Interviewer: The target is a toxin from Sphingomonas, possibly a single domain of it: MRQLTILPDARDDLRAIEHYSIQEFGVAVADEYMNRIERALDRLLDYPESGPLYPGIRPPVRYLSVGSHHLFYDFDGQRITVARILHQATVPDDWL

The starting binder is a nanobody, numbered sequentially along its chain: EVQLVESGGGLVQAGGSLRLSCVASGITRSLVIAAWYRQPPGNERDWVATILAARISYADSVKGRFTVSRDNAKNTLYLQMNSLEPEDTATYYCWDFSRNIWGQGTLVTVSS

This is the structural model for those sequences.
């Protein structure tokens, strides 16, 4: 059975995303956005290698796009590790 | 403001060892996705190693000789360099992926 681990920095990213979304769009919109992220993470459990390779780092890192964020993750054959969840505007663009 | 500062460079004889440090200041998060690069004199910047969470990747030219580690409590990335060769002479830079920022570099000179 595959396992999904969200590292502490990615958990902090999620909390920051939720806080920002509540402030800017209200609780209902924020809840739906966080549900979208959860559904995307569930998809990774079924298809861990489906994320495209982000070429802005060597070697390229896998990511999953949800709304305006990229979830950068690693898969070692059994465990999915979510390292960061970054807004696409704050991620380097030099290579897309 | 986030800044990266490399240190630990210097002059060392071939076969020797050095440990470089990259200290991140002004951040509350670890260097979870980060890399070491080097620029030999008169040449372009070459990739050395990347850390992504627990996975560490190395360029073929340094594999087995260099080791990356991270101390999250100190927001510090390390590069342990063993069995140094004159071809390892370069300015070494650390890079934070999340913010696309570079340190100013630390010079390593390996003499015969």
């Amino acid at each position: 059975m595959r396992q999904l681990t969200i590292l502490p920095d990615a958990r902090d990213d999620l909390r920051a995303i939720e806080h920002y979304s509540i402030q800017e769009f209200g609780v209902a919109v924020a809840d739906e956005y966080m549900n979208r992220i959860e559904r995307a993470l569930d998809r990774l459990l079924d298809y861990p290698e489906s994320g495209p390779l982000y070429p802005g780092i060597r070697p390229p890192v896998r990511y999953l796009s949800v709304g305006s964020h990229h979830l950068f993750y690693d898969f070692d054959g059994q465990r999915i590790t979510v390292a960061r969840i970054l807004h696409q505007a704050t991620v380097p663009d030099d290579w897309l | 403001e986030v800044q990266l500062v490399e240190s630990g460079g210097g002059l060392v004889q071939a076969g020797g060892s050095l440990r470089l440090s990259c200290v991140a200041s002004g951040i509350t998060r670890s260097l979870v996705i980060a890399a070491w690069y080097r620029q030999p004199p008169g040449n372009e910047r070459d990739w050395v190693a990347t850390i992504l969470a627990a996975r560490i990747s190395y360029a073929d030219s340094v594999k087995g000789r260099f080791t990356v580690s991270r101390d999250n409590a100190k927001n510090t990335l390390y590069l342990q360099m063993n069995s140094l060769e004159p071809e390892d002479t370069a300015t070494y830079y650390c890079w934070d992926f999340s913010r696309n920022i570079w340190g100013q570099g630390t010079l390593v000179t390996v003499s015969s």

How does it sit?

Designer: CDR1 meets the target's D9, D12, A83 and R84, while CDR2 lies across its V61 and D74. CDR3 covers a hydrophobic patch around target I57, and framework W47 rests on the neighbouring target loop. Every structure and binding effect here is predicted by computation, not measured.

Interviewer: What does F to L at binder position 97 do?

Designer: F97, in CDR3, packs against target Y54, I57 and F72. The design scores far below the start, with no reliable pose. Leucine is hydrophobic too, but probably cannot fill the space of a flat ring.

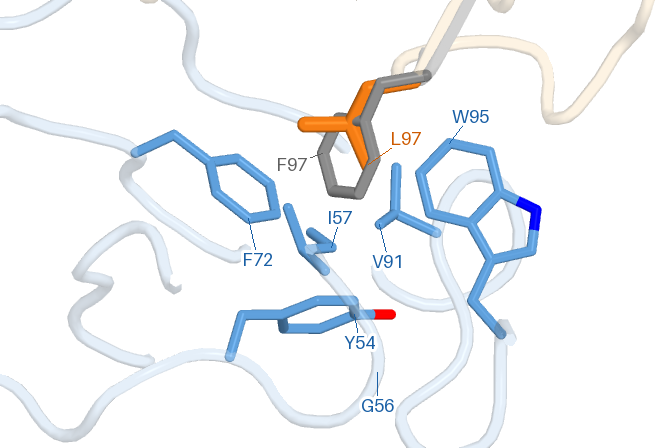
F to L at position 97 near target Y54, I57 and F72, with the old side chain gray, the new one orange and target residues blue. These views use one predicted model apiece and draw its polar contacts as dashes; the text counts only contacts that most of the models share.

Interviewer: And R to S at position 29, I to F at 33 and S to A at 57 together?

Designer: R29 touches target D12, I33 lies on target A83 and R84, and S57 meets target P59. This scores far below the start. S29 only grazes target D9, F33 trades target R84 for V61, and A57 keeps its contact. No single substitution can be blamed.

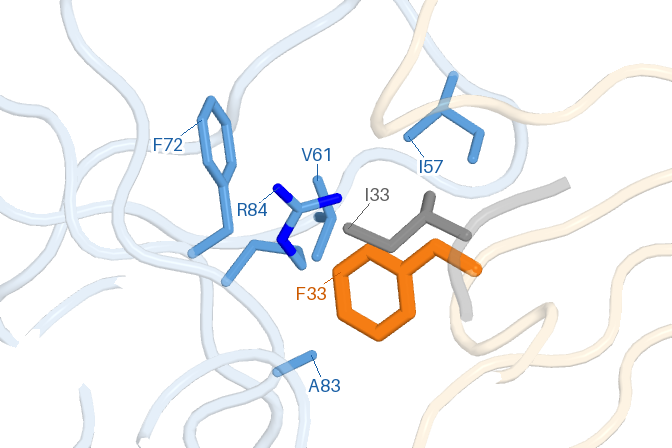
I to F at position 33, with target V61, A83 and R84.

Interviewer: What about F to I at position 97?

Designer: That replaces the ring lying on target Y54, I57 and F72. The design scores far below the start and has no dependable pose. With leucine also falling short, the patch seems to need aromatic size and shape.

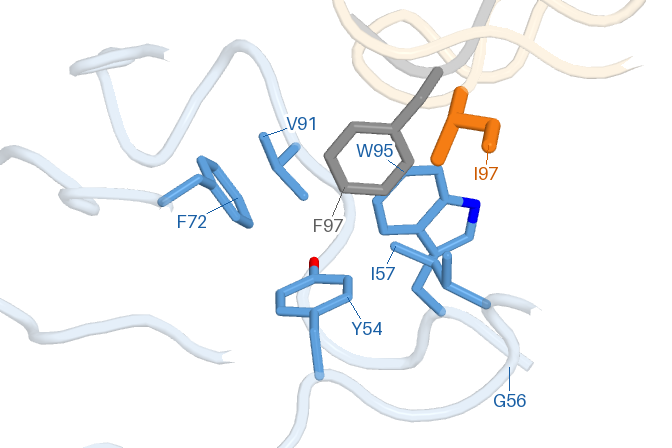
F to I at position 97, with target Y54, I57 and F72.

Interviewer: A to R at position 53?

Designer: A53, in CDR2, brushes target L7, T81 and A83. Arginine scores far below it, leaving the placement uncertain. There may be too little room for a long, charged side chain.

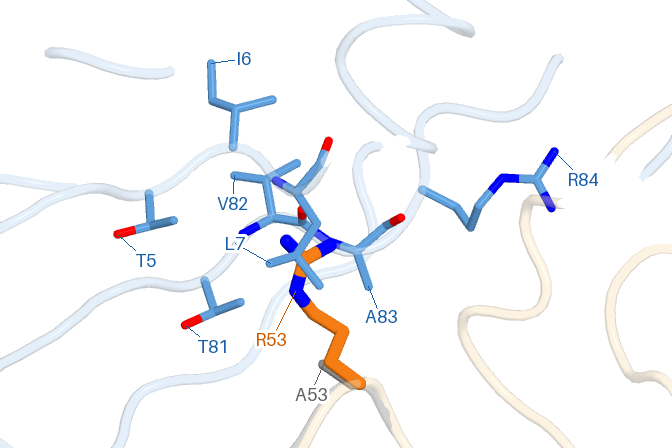
A to R at position 53, overlaid on the earlier pose beside target L7, T81 and A83.

Interviewer: How does S to T at position 98 fare?

Designer: S98, in CDR3, hydrogen bonds to target R84. The design scores below the start. Threonine keeps that bond and adds packing on target R84 and L86, so the contacts don't explain the drop.

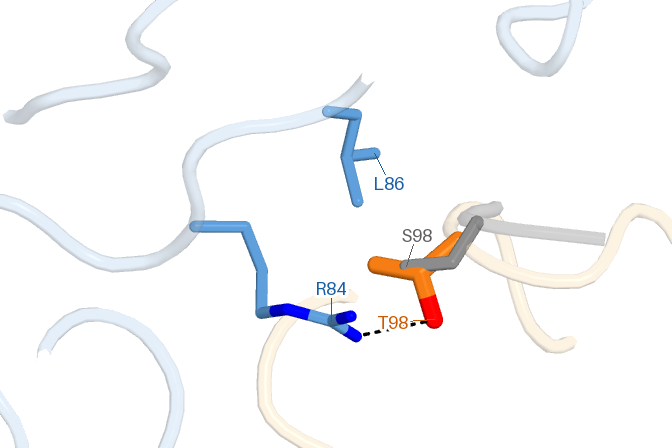
S to T at position 98, with target R84 and L86.

Interviewer: L to P at position 52?

Designer: L52, in CDR2, rests on target V61 and D74. Proline scores far below it, and no convincing pose emerges. It has less reach and restricts the backbone, which could distort the loop.

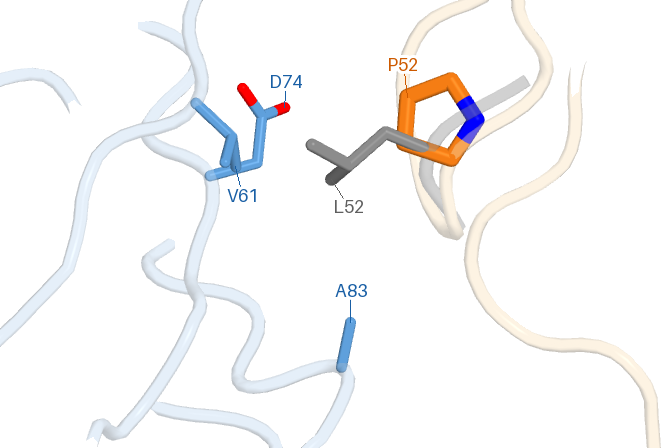
L to P at position 52, overlaid on the earlier pose near target V61 and D74.

Interviewer: S to H at position 30?

Designer: S30, in CDR1, hydrogen bonds to target D9 through its backbone. This design scores above the start and becomes the parent for further substitutions. Histidine keeps that bond, adds one from its side chain and packs on D9, probably securing the loop against the acid. Binder R29 also gains packing on target R84, and binder S98 on target L86.

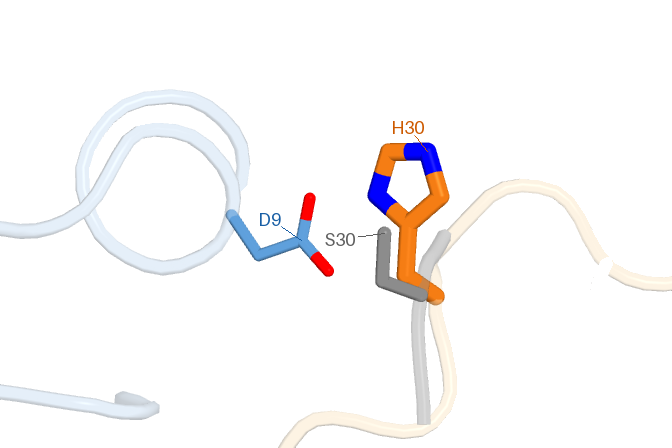
S to H at position 30, with target D9.

Interviewer: Suppose we combine H to S at position 30, A to D at 53 and S to T at 98.

Designer: H30 holds target D9, A53 skims target L7 and T81, and S98 meets target R84 and L86. The combination scores far below the parent, without a trustworthy pose. S30 and T98 have each been less favorable already, so aspartate's share is unknown.

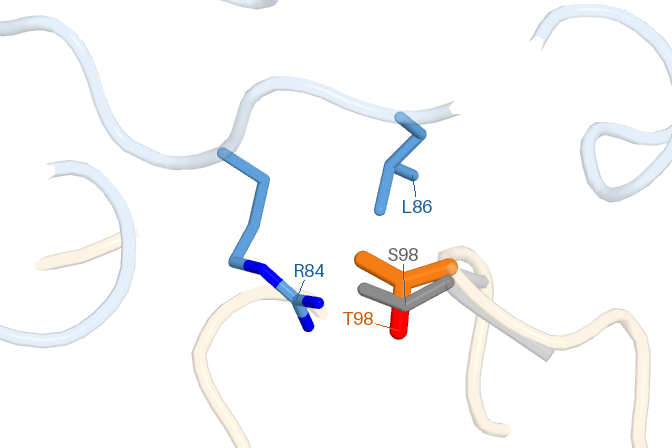
S to T at position 98, overlaid on the earlier pose with target R84 and L86.

Interviewer: V to T at position 32?

Designer: V32, in CDR1, packs against target D9 and A83. The design scores below the parent. Threonine keeps both contacts and hydrogen bonds to D9, but binder R29 loses its packing on target R84. In this setting, the new bond may not repay that loss.

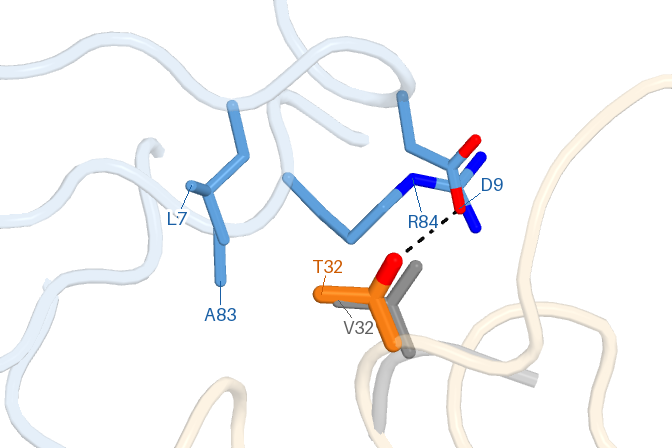
V to T at position 32, with target D9, A83 and R84.

Interviewer: What happens with L to F at position 52?

Designer: The leucine touches target V61 and D74. Phenylalanine scores above it, giving a new parent. The ring keeps those contacts and extends to target F72, Y73 and A83, apparently covering strand surface that leucine leaves open. Binder W102 also picks up target L96.

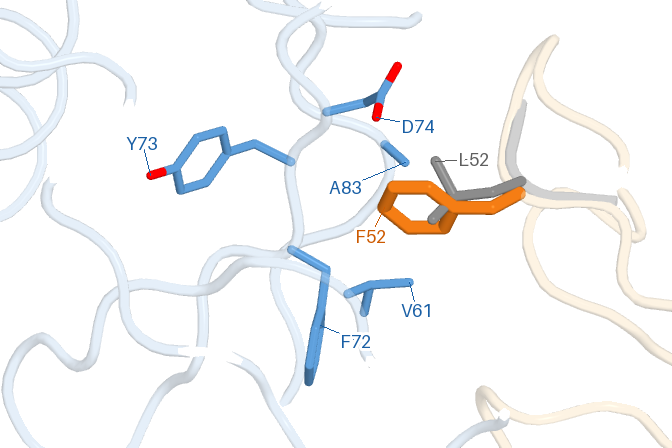
L to F at position 52, with target V61, F72, Y73, D74 and A83.

Interviewer: R to L at position 29?

Designer: By now R29 packs on target D9, D12 and R84, bonds to D12's backbone and forms a salt bridge with target D13, though R84 is a nearby like charge. The design scores far below the parent. Leucine finds no stable contact, the pose shifts, and binder H30 lets go of D9. Despite new contacts elsewhere, CDR1 seems to need arginine's reach and charge at this acidic helix.

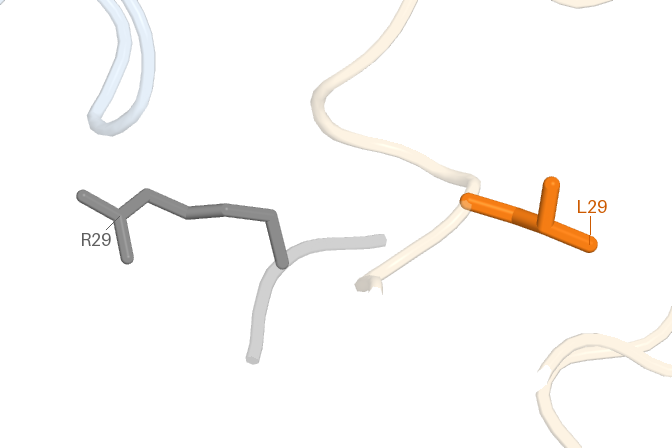
R to L at position 29, with the old binder overlaid on the new pose and no target residue near enough to draw.

Interviewer: Take V to T at position 32, A to G at 53 and R to S at 99.

Designer: V32 lies on target D9, A83 and R84, and A53 grazes target L7, T81 and A83. R99, in CDR3, sits near the similarly charged target R84. Together these score above the parent, and all three carry forward. T32 hydrogen bonds to D9, G53 just brushes L7, and S99 has no lasting contact. Relief of charge repulsion is plausible, but nothing isolates it, and T32 alone scored lower earlier.

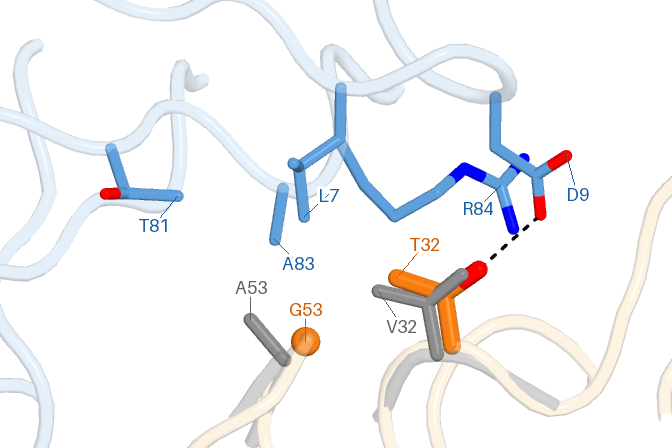
V to T at position 32 and A to G at 53, with target L7, D9, T81, A83 and R84.

Interviewer: F to G at position 52?

Designer: F52 spans target V61, F72, Y73, D74 and A83. The design scores far below the parent and cannot be placed reliably. Removing the side chain presumably leaves a gap in the interface.

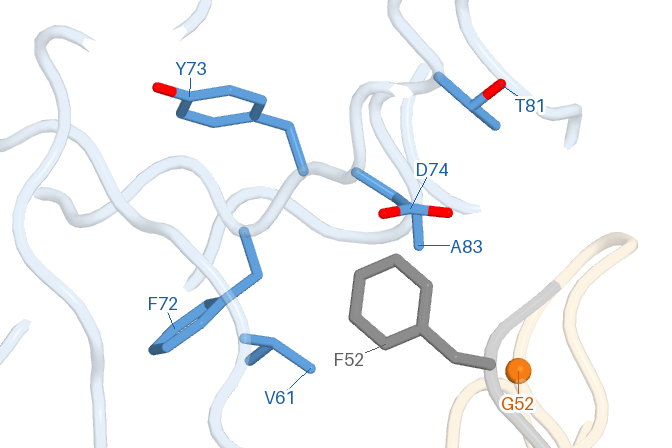
F to G at position 52, overlaid on the earlier pose with target V61, F72, Y73, D74 and A83.

Interviewer: G to W at position 53?

Designer: G53 makes only glancing contact with target L7. Tryptophan scores far below it, although it does pack on L7. As with arginine, bulk here probably hinders the loop's fit.

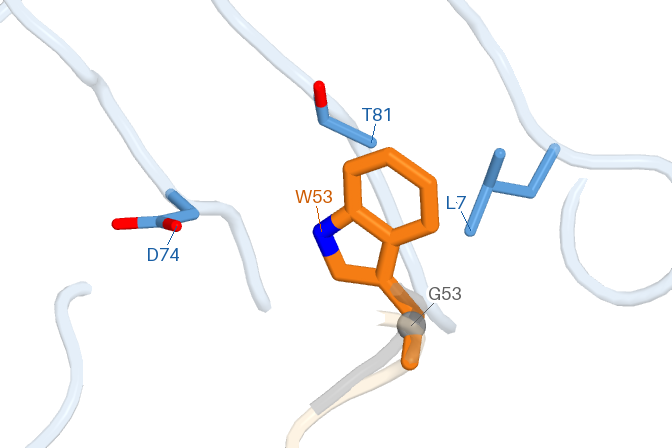
G to W at position 53, with target L7, D74 and T81.

Interviewer: And R to Q at position 55?

Designer: R55, in CDR2, packs on target D74 and forms a salt bridge with it. The result scores below the parent. Neutral glutamine hardly reaches D74, and the lost charge pair likely outweighs packing gained on target I57 and V91.

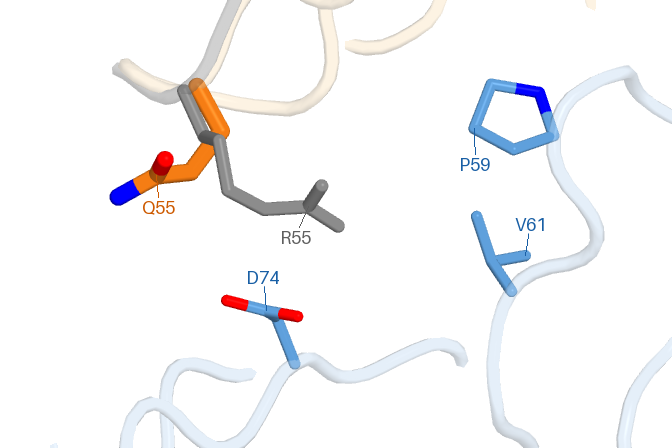
R to Q at position 55, with target P59, V61 and D74.

Interviewer: H to V at position 30?

Designer: H30 has two hydrogen bonds to target D9 and packs against it. Valine scores below histidine. It holds no steady contact, and binder R29 loses its bond to target D12's backbone and its packing on target R84. Histidine may thus help position its neighbour.

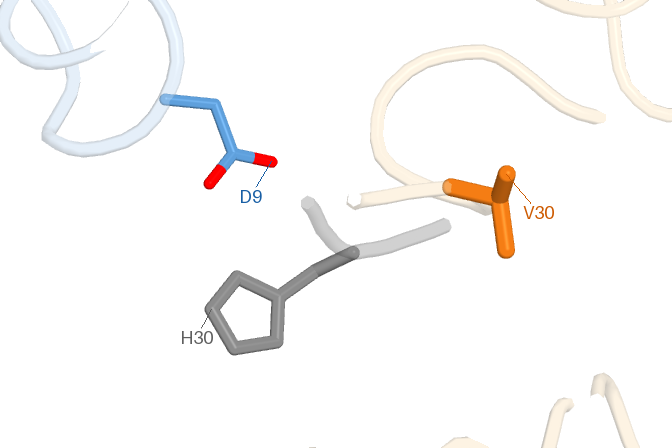
H to V at position 30, with target D9.

Interviewer: T to P at position 32?

Designer: T32 hydrogen bonds to target D9 and rests on target A83 and R84. This design scores below the parent. Proline touches D9 and R84 without the bond, and binder R29 slips off target D12. Since valine also lacks that bond, proline's backbone constraint may be part of the cost.

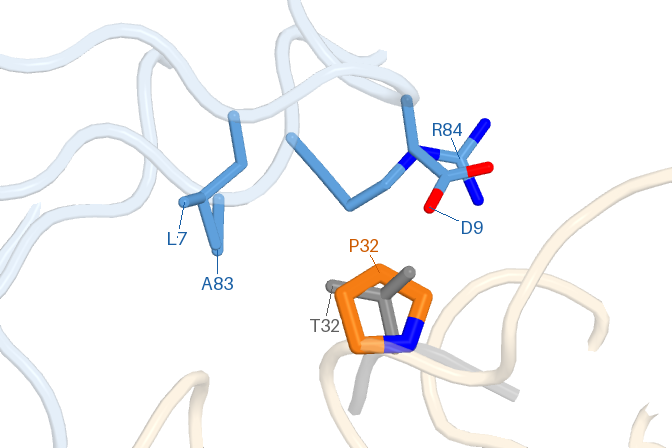
T to P at position 32, with target D9, A83 and R84.

Interviewer: What about H to S at position 30, T to V at 32 and F to L at 52?

Designer: H30 and T32 both bond to target D9, while F52 covers the target's strands. Restoring the starting residues scores far below the parent. S30 has no persistent contact, V32 packs without a hydrogen bond, and L52 reaches only target V61 and D74. That fits the earlier gains from H30 and F52, but leaves T32's contribution unresolved.

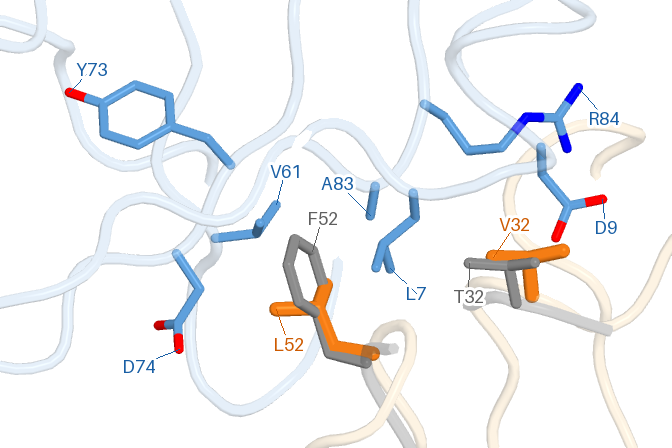
F to L at position 52 and T to V at 32, with target D9, V61, D74 and R84.

Interviewer: F to Q at position 52, W to N at 95 and F to L at 97?

Designer: Besides F52's strand contacts, binder W95 touches target I57, and F97 now meets target Y54, I57, F72, L86 and P92. The design scores far below the parent, with no credible pose. Losing three aromatics probably strips out the hydrophobic centre, though W95's own importance is not isolated.

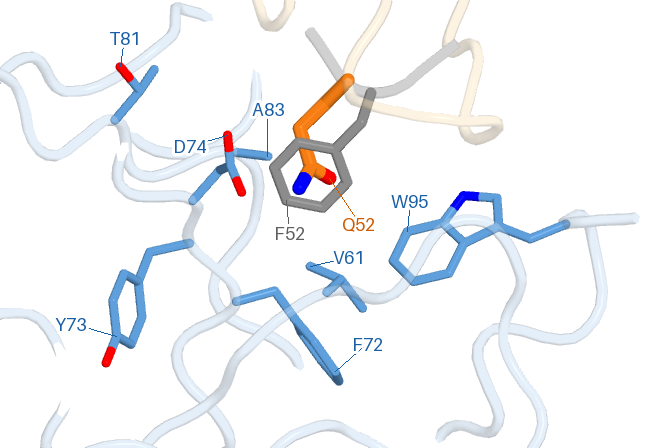
F to Q at position 52, with target V61, F72, Y73, D74 and A83.

Interviewer: Which design is best overall?

Designer: The one carrying H30, T32, F52, G53 and S99, which scores far above the start and has a confidently predicted interface: EVQLVESGGGLVQAGGSLRLSCVASGITRHLTIAAWYRQPPGNERDWVATIFGARISYADSVKGRFTVSRDNAKNTLYLQMNSLEPEDTATYYCWDFSSNIWGQGTLVTVSS

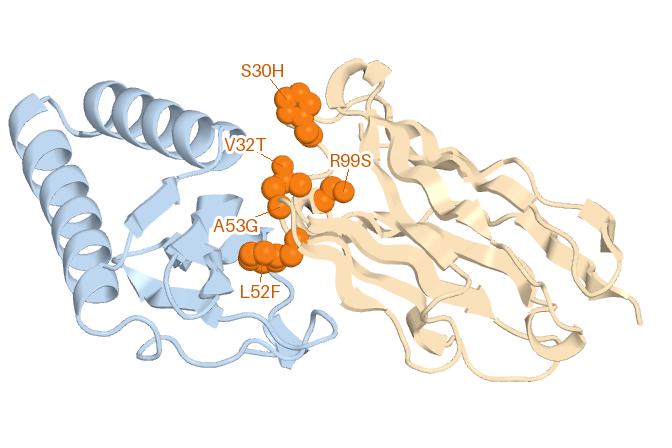
The final complex, with the target pale blue, the binder pale orange and side chains that differ from the start as orange spheres.

Interviewer: What does this target want from a binder?

Designer: The predictions favor phenylalanine at binder positions 52 and 97, covering the target's strands and its I57 patch. Around those rings, they favor partners for the target's acids: R29 for D12 and D13, H30 for D9, and R55 for D74. Binder position 53 does best small, and 98 prefers serine to threonine. T32, G53 and S99 are supported only as a group. The things to avoid are shrinking the rings, removing the arginines at 29 or 55, adding bulk at 53, and placing proline at 32 or 52.